# Swapping side chains in a minibinder for a pyridoxamine 5'-phosphate oxidase domain protein

The target is a pyridoxamine 5'-phosphate oxidase N-terminal domain-containing protein.

Target sequence: MTATTTLSDELKTYIDEAKVFATVATNGPGGQPHLTVVWLARDGDDLLFSTTVDRQQGKNLAADPRVTVLINPPEKPYVYAEIRGTATLTPDPDRTLPDQLSLKYTGQRYAEFNPASAQDGDRIVVRVTPRKVVGRF

Starting binder: GYHVEYLSDFSEDEIRAELERLVKKYGYPPSDARRIMAAYRRGREEVRYLVKLLMNADPDIYHYLLQALIEAAAQ

The predicted pose of the binder on its target:
């Protein structure tokens, strides 16, 4: 297997150190793009975010794994990365990724920060493998 | 060229309704939603940015963004 594009060191550092609000594009019904803002984590060259099987974003990725992630720091409006990749979906029954993300962004485990999350549907990890990275980062 | 005057998927009424729903859901007073809407209408840049994020956010981050909006609107 050959990687065609990887994240730069500068982008990796930003993802790790900042509270990134990433915009994620998935292919919706009829080819209509669906955009969602999510919390983001990194695992090596891959990007991770959490969703559920029943959310539109989850349904879209199950049907078509093509995904684009935009990172555009609000403090640097002309700096951006568009990361085009492929999603791999894995179950997250223990809600490990929501906890990891919540600890990073809020300092609390997810259920403590958002008790209503007990009502969430089946959790999945979305792993984005980059295929092409474009932009000015 | 072209002009990009204003692009929004959501009216002010829709934004207000969502803010009212979220403050109730997370136990904040209705006055917090009113302050956020006032700051939004005045064109406060940080508030308008956070509202755009909130209206397009995955539900996982609604509470975080609402807290950020409450703080931003109080300044």
């Amino acid at each position: 297997m050959t990687a065609t594009t990887t994240l730069s060191d500068e982008l990796k550092t930003y993802i790790d150190e900042a509270k990134v609000f990433a915009t994620v594009a998935t292919n919706g019904p009829g080819g209509q793009p669906h955009l969602t803002v999510v919390w983001l984590a990194r695992d090596g060259d891959d990007l991770l975010f959490s969703t559920t099987v029943d959310r539109q974003q989850g349904k879209n990725l199950a049907a078509d794994p093509r995904v684009t992630v935009l990172i555009n720091p609000p403090e640097k409006p002309y700096v951006y990365a568009e990361i085009r990749g492929t999603a791999t979906l894995t179950p997250d029954p223990d809600r490990t990724l929501p906890d990891q993300l919540s600890l990073k962004y809020t300092g609390q485990r997810y259920a403590e920060f958002n008790p209503a999350s007990a009502q969430d549907g089946d959790r999945i990890v979305v792993r984005v493998t980059p295929r092409k990275v474009v932009g000015r980062f | 060229g072209y002009h990009v005057e204003y692009l929004s998927d959501f009216s002010e009424d829709e934004i207000r309704a969502e803010l009212e729903r979220l403050v109730k859901k997370y136990g904040y007073p209705p006055s917090d939603a009113r302050r956020i809407m006032a700051a939004y209408r005045r064109g406060r840049e940080e508030v308008r940015y956070l509202v755009k994020l909130l209206m397009n956010a995955d539900p996982d981050i609604y509470h975080y963004l609402l807290q950020a909006l409450i703080e931003a609107a109080a300044q």

Every structure here, and every verdict on whether a swap helps or harms binding, comes from computation rather than measurement.

## Helix 4 and the approach to it

Problem: What do Ile61Asn and Tyr64Phe do together in the binder's helix 4?

Solution: The variant ranks lower than the starting design and has no reliable placement. Ile61 rests on the target's Phe21, Val37 and Trp39, while Tyr64 meets target Phe21, Trp39, Tyr105, Thr106 and Phe113. Polar asparagine probably suits this greasy patch poorly, though the loss of tyrosine's hydroxyl may also matter.

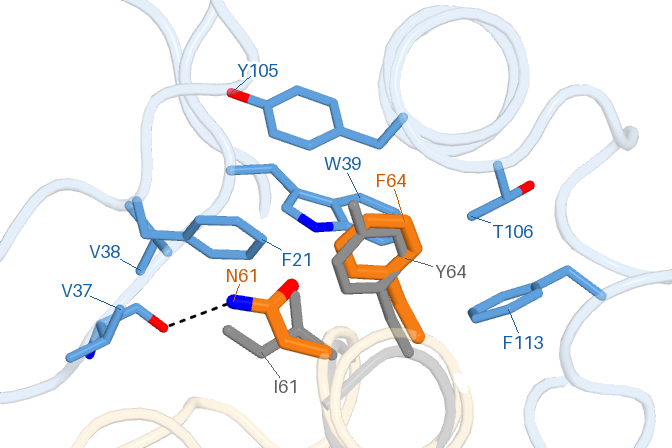
Ile61Asn and Tyr64Phe near target Phe21, Val37, Trp39 and Phe113, with old side chains gray, new ones orange and target residues blue. Each close-up shows one of several predicted models, with close polar atoms joined by dashes; only those that persist from model to model count as bonds in the text.

Problem: How about Pro59His with His63Phe, in the same helix?

Solution: This pair underperforms in silico, and its position is uncertain. Pro59 lies against target Arg55, and His63 both touches target Phe113 and hydrogen-bonds to its backbone. Phenylalanine's ring cannot make that bond, and replacing proline may loosen the helix's start.

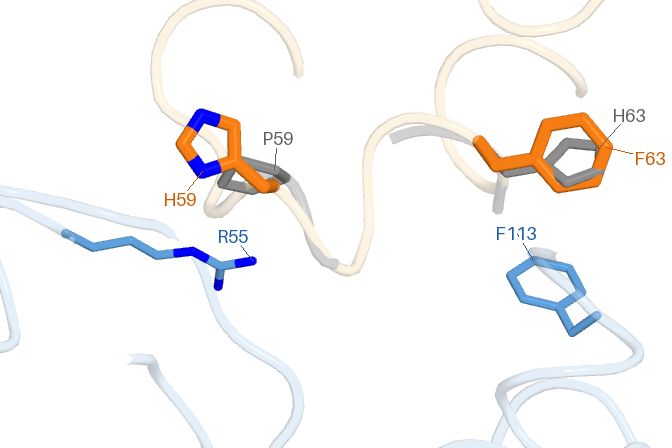
Pro59His and His63Phe beside target Arg55 and Phe113.

Problem: Where helix 3 gives way to a loop, what follows from Asn56Thr and Ala57Gln?

Solution: The variant is far less likely to bind, by the model, which cannot settle on a placement. Asn56 makes a backbone-to-backbone hydrogen bond with target Val37, and Ala57 just grazes target Thr36 and Val37. Branched threonine could distort the backbone, or glutamine could crowd the approach.

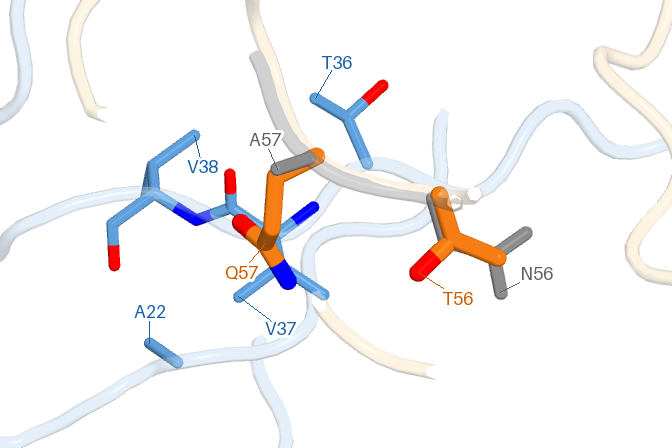
Asn56Thr and Ala57Gln, laid onto the earlier design's pose, near target Thr36, Val37 and Val38.

Problem: What does Leu53Phe do on its own in helix 3?

Solution: It ranks far lower, with no dependable bound structure. Leu53 nestles against target Phe21 and Val37. Phenylalanine is also hydrophobic, so the likely trouble is the fit of its larger, rigid ring.

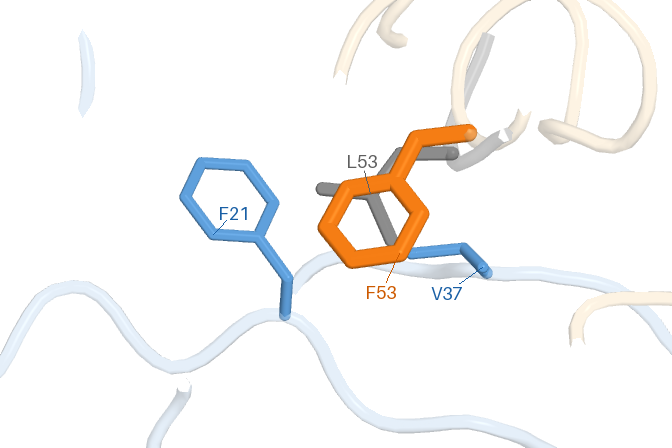
Leu53Phe beside target Phe21 and Val37.

Problem: How does Ala57Gln fare when paired with Pro59Gly?

Solution: We expect a much weaker binder, and the model finds no clear docking. Glycine gives up proline's rigidity and the surface it offers target Arg55. Both variants carrying Gln57 do badly, but neither isolates it.

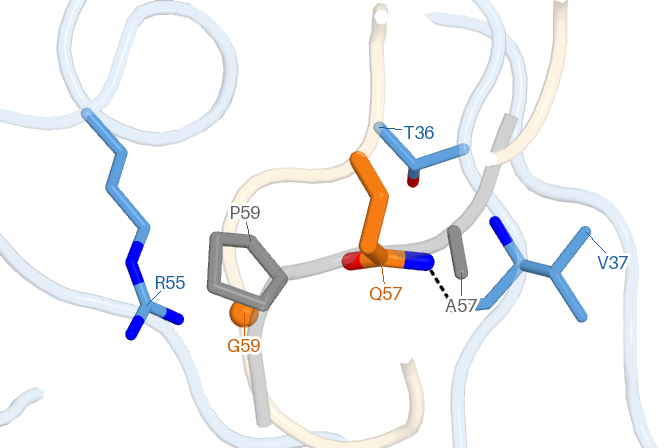
Ala57Gln and Pro59Gly near target Thr36, Val37 and Arg55.

Problem: What happens with Ile61Leu alone?

Solution: The variant outperforms the starting design in silico and becomes the incumbent. Leu61 keeps the contacts with target Phe21, Val37 and Trp39 and adds target Val38. Leucine branches farther from the backbone than isoleucine, which may fill this patch better while also favoring the helix.

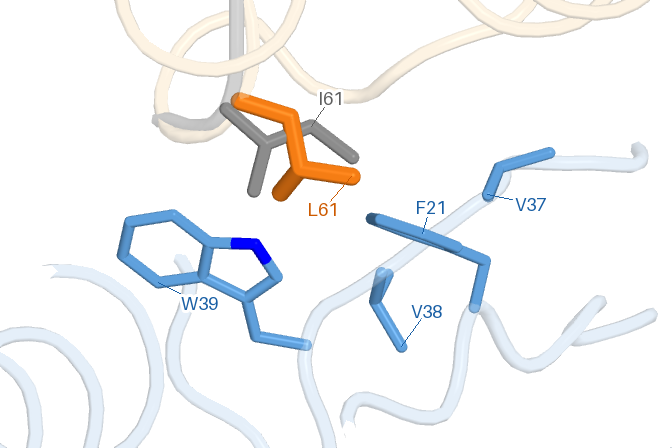
Ile61Leu among target Phe21, Val37, Val38 and Trp39.

## The acidic pair and the aromatic contacts

Problem: With Leu61 in place, what do Asp58Glu and Asp60Leu do around the start of helix 4?

Solution: They rank far below the incumbent, leaving the placement unresolved. Asp58 touches target Thr36, bonds backbone to backbone with target Val37 and forms a salt bridge with target Arg55. Asp60 bridges to the target's Arg55 and Arg123 and hydrogen-bonds to its Tyr110. Leucine can make none of those side-chain bonds, and glutamate's extra length may misplace the charge at 58.

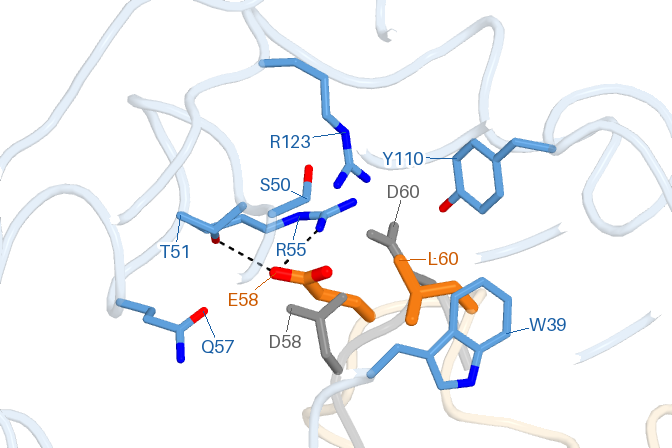
Asp58Glu and Asp60Leu near target Arg55, Tyr110 and Arg123.

Problem: What comes of Tyr49Lys in helix 3 plus Tyr64Arg in helix 4?

Solution: By the model, binding becomes much less likely, and no trustworthy complex emerges. Tyr49 leans on target Pro74, while Tyr64 sits among the target's aromatic rings. Flexible, charged side chains are plausibly poor substitutes for flat rings, though the two effects cannot be separated.

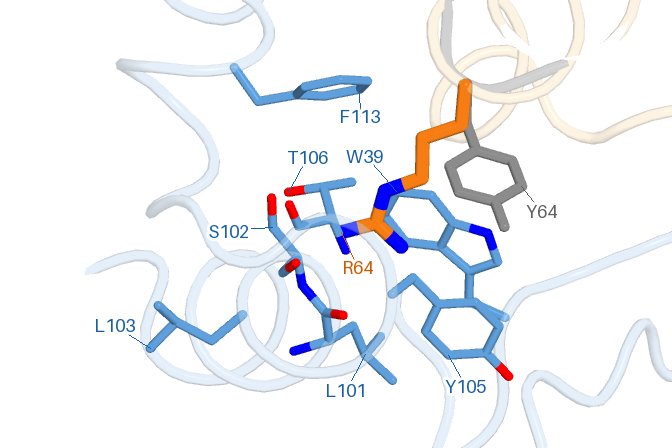
Tyr64Arg, laid onto the earlier design's pose, near target Trp39, Tyr105, Thr106 and Phe113.

Problem: How does the binder respond to Asp58Ala with Asp60Asn?

Solution: It underperforms badly in silico and docks differently. Ala58 now only brushes target Ala41, Arg42 and Leu48. Asn60 lies against target Asp16, Ala41 and Arg42, hydrogen-bonding to the Arg42 backbone. The original salt bridges are gone, suggesting that the two negative charges help fix where the binder sits.

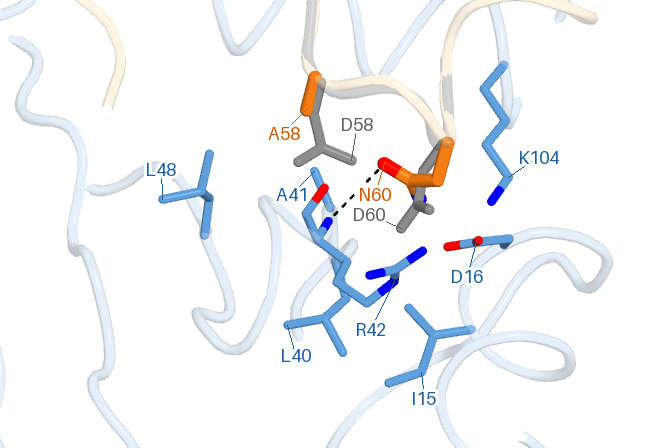
Asp58Ala and Asp60Asn near target Asp16, Ala41, Arg42 and Leu48, with the old binder laid onto the new pose.

Problem: What is the effect of Tyr49Phe combined with Leu65Gly in helix 4?

Solution: The variant ranks much lower and cannot be placed with confidence. Phenylalanine retains a ring to offer target Pro74, but glycine removes the side chain that meets target Phe21 and tends to destabilize helices. That makes Leu65Gly the likelier cause, although it is not tested alone.

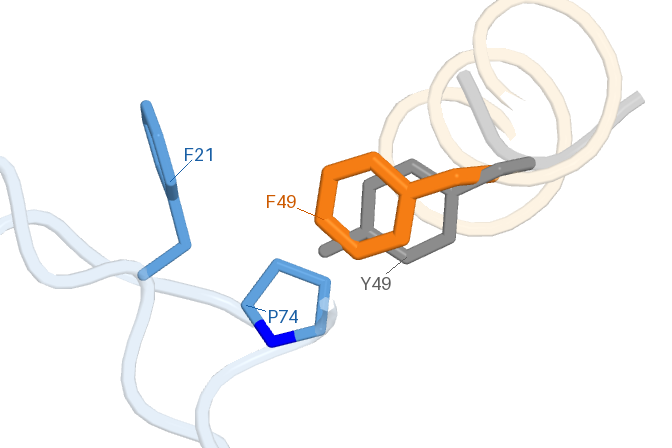
Tyr49Phe shown with target Phe21 and Pro74.

## Around target Phe21, Phe113 and Arg55

Problem: What do Leu53Met and, farther along helix 4, Gln67Ile produce?

Solution: The result is expected to be a weaker binder than the incumbent. Met53 still touches target Phe21 but loses target Val37, while Ile67 rests on target Phe113 as glutamine does. The thinner packing at 53 may account for the drop.

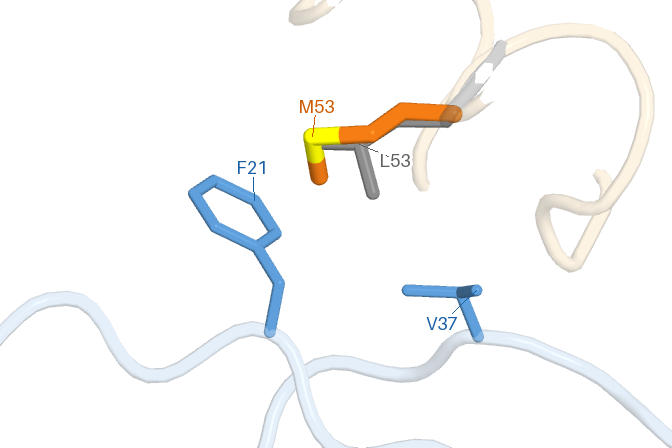
Leu53Met beside target Phe21 and Val37.

Problem: How does Asp60Trp compare with the incumbent?

Solution: It ranks far lower, with no convincing binding position. A bulky, neutral ring replaces the small acid between target Arg55 and Arg123, so lost salt bridges and crowding could both contribute.

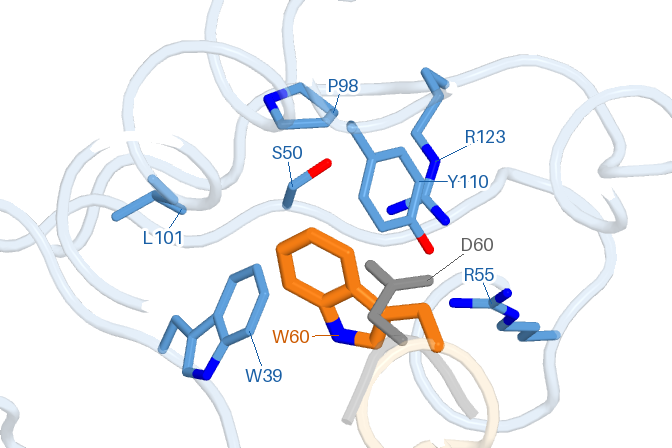
Asp60Trp near target Trp39, Arg55, Tyr110 and Arg123.

Problem: And Leu65Asn by itself?

Solution: The model finds this variant far less likely to bind and cannot pin down its location. Leu65 touches only target Phe21, yet it evidently matters. Asparagine, like glycine, is a poor helix former and offers that ring little greasy surface.

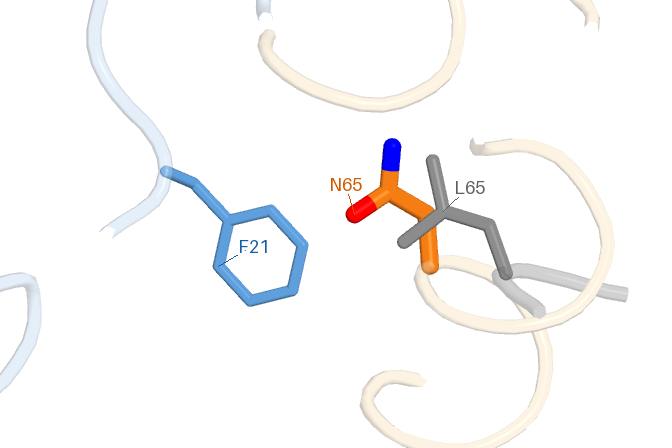
Leu65Asn beside target Phe21.

Problem: What does Leu53Met do without the swap at 67?

Solution: It underperforms by a wide margin in silico, and its docking is uncertain. With phenylalanine also faring badly, leucine's shape seems to matter against target Phe21 and Val37. The milder drop of the earlier pair hints that Ile67 compensates somewhat, though the contacts do not show how.

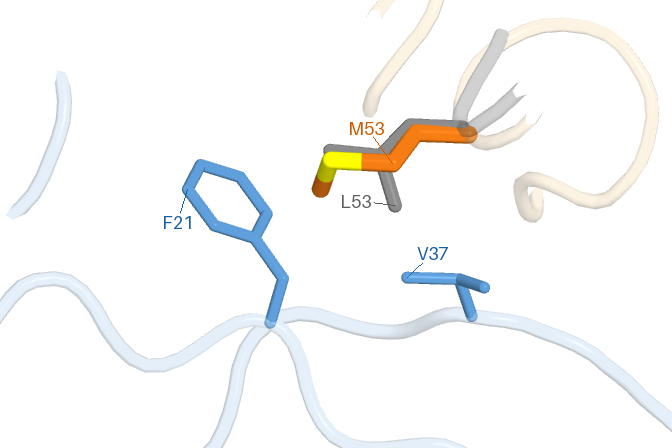
Leu53Met alone, with target Phe21 and Val37.

## The binder's N-terminal loop and the far end of helix 4

Problem: What happens with Ser8Lys in the opening loop and Ala68Arg in helix 4?

Solution: The variant ranks far higher and becomes the incumbent, carrying both swaps alongside Leu61. Neither position has a steady target contact before or after. Elsewhere, binder Tyr2 now lies against target Pro74, and binder His3 bonds backbone to backbone with that proline and touches target Pro77. Binder Asp58 loses its contact with target Thr36.

The swaps may help the N-terminus settle onto the target, but the contacts reveal no direct mechanism, and neither swap can take the credit alone.

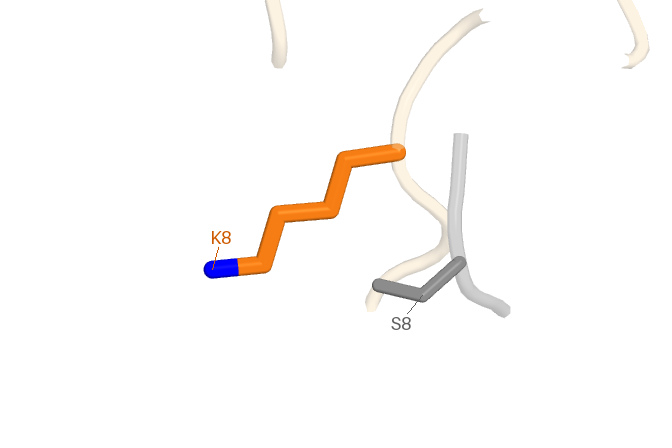
Ser8Lys, with no target residue close enough to be drawn.

## The first turn of helix 4

Problem: On this new incumbent, what does Asp60Asn do?

Solution: We expect a far weaker binder, and no firm placement is found. Asparagine is close to aspartate in size and can still hydrogen-bond, so this swap points to charge. The attraction to target Arg55 and Arg123 apparently outweighs any repulsion from nearby target Asp120.

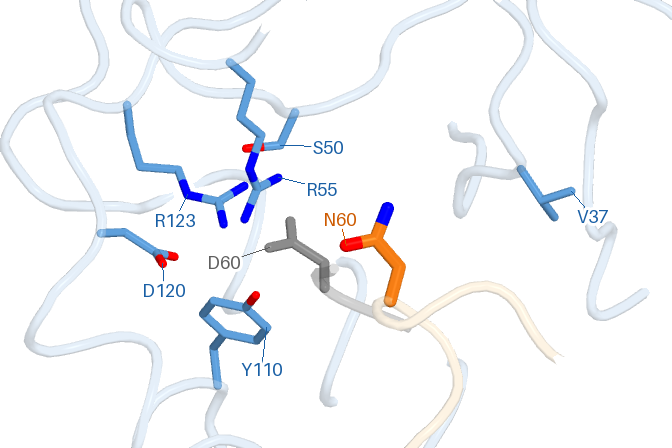
Asp60Asn near target Arg55, Tyr110, Asp120 and Arg123.

Problem: How does Leu61Met fare?

Solution: It ranks lower than the incumbent. Met61 touches the same target residues, Phe21, Val37, Val38 and Trp39, but binder Leu65 loses its hold on target Phe21. The longer, more flexible side chain may disturb the packing around it.

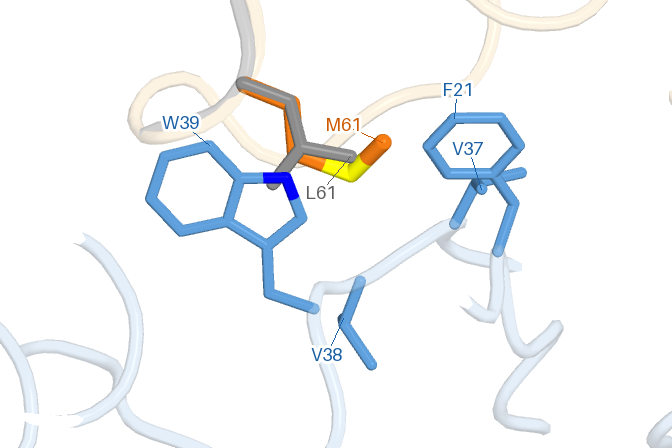
Leu61Met among target Phe21, Val37, Val38 and Trp39.

Problem: What about Leu61Tyr?

Solution: This variant is much less likely to bind, by the model. Tyr61 keeps target Val38 and Trp39 but loses target Phe21 and Val37. Its large ring probably cannot sit where a compact aliphatic side chain does.

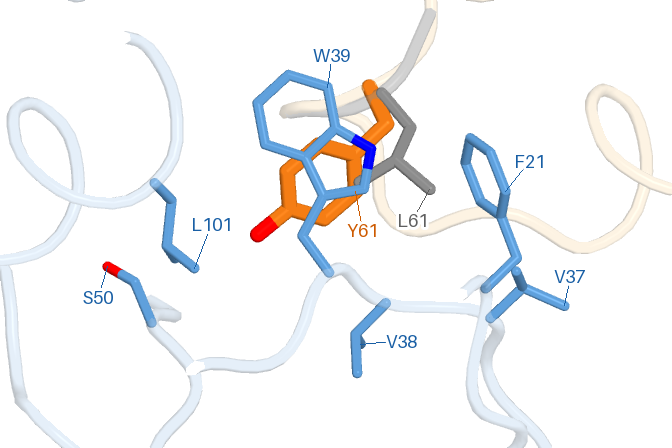
Leu61Tyr near target Phe21, Val37, Val38 and Trp39.

## What this target wants from a binder

The best design carries Ser8Lys, Ile61Leu and Ala68Arg. It ranks far above the start, and its interface is predicted with confidence.

Final binder: GYHVEYLKDFSEDEIRAELERLVKKYGYPPSDARRIMAAYRRGREEVRYLVKLLMNADPDLYHYLLQRLIEAAAQ

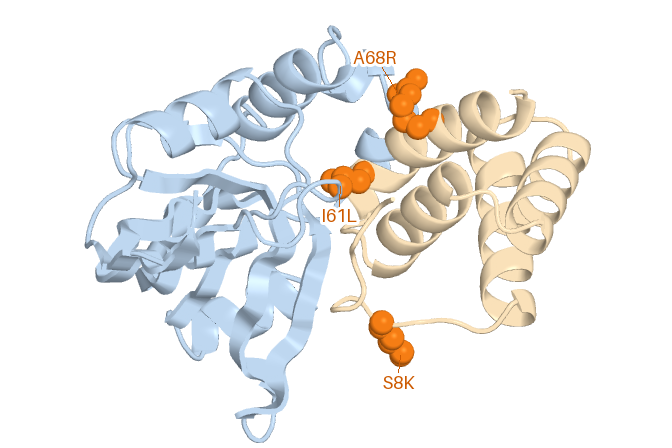
The whole final complex, with the target pale blue, the binder pale orange and the side chains that differ from the start as orange spheres.

The predictions favor leucine at binder positions 53, 61 and 65. All three converge on target Phe21, with Leu53 also reaching target Val37, and Leu61 target Val37, Val38 and Trp39. Being hydrophobic is not enough: methionine and aromatic rings do worse at both 53 and 61, as does polar asparagine at 65.

They also favor a small acid at binder position 60, facing target Arg55, Arg123 and Tyr110. Even asparagine is a costly replacement. Binder Asp58 adds another salt bridge to target Arg55 and, like binder Asn56, pairs with the backbone of target Val37.

Binder Tyr49 on target Pro74, Pro59 on target Arg55, His63 on target Phe113 and Tyr64 among the target's rings all look worth keeping. The evidence for these, as for positions 56 to 58, comes only from paired swaps.

Finally, the model favors binder Lys8 and Arg68 together, though neither steadily touches the target. In the final design, binder Tyr2 and His3 meet the target's Pro74 and Pro77 loop, binder Tyr6 rests on target Thr23 and Leu70, and binder Leu7 on target Val37. The predictions support keeping that wider footprint while avoiding neutral residues at 60 and bulky or polar ones in the leucine cluster.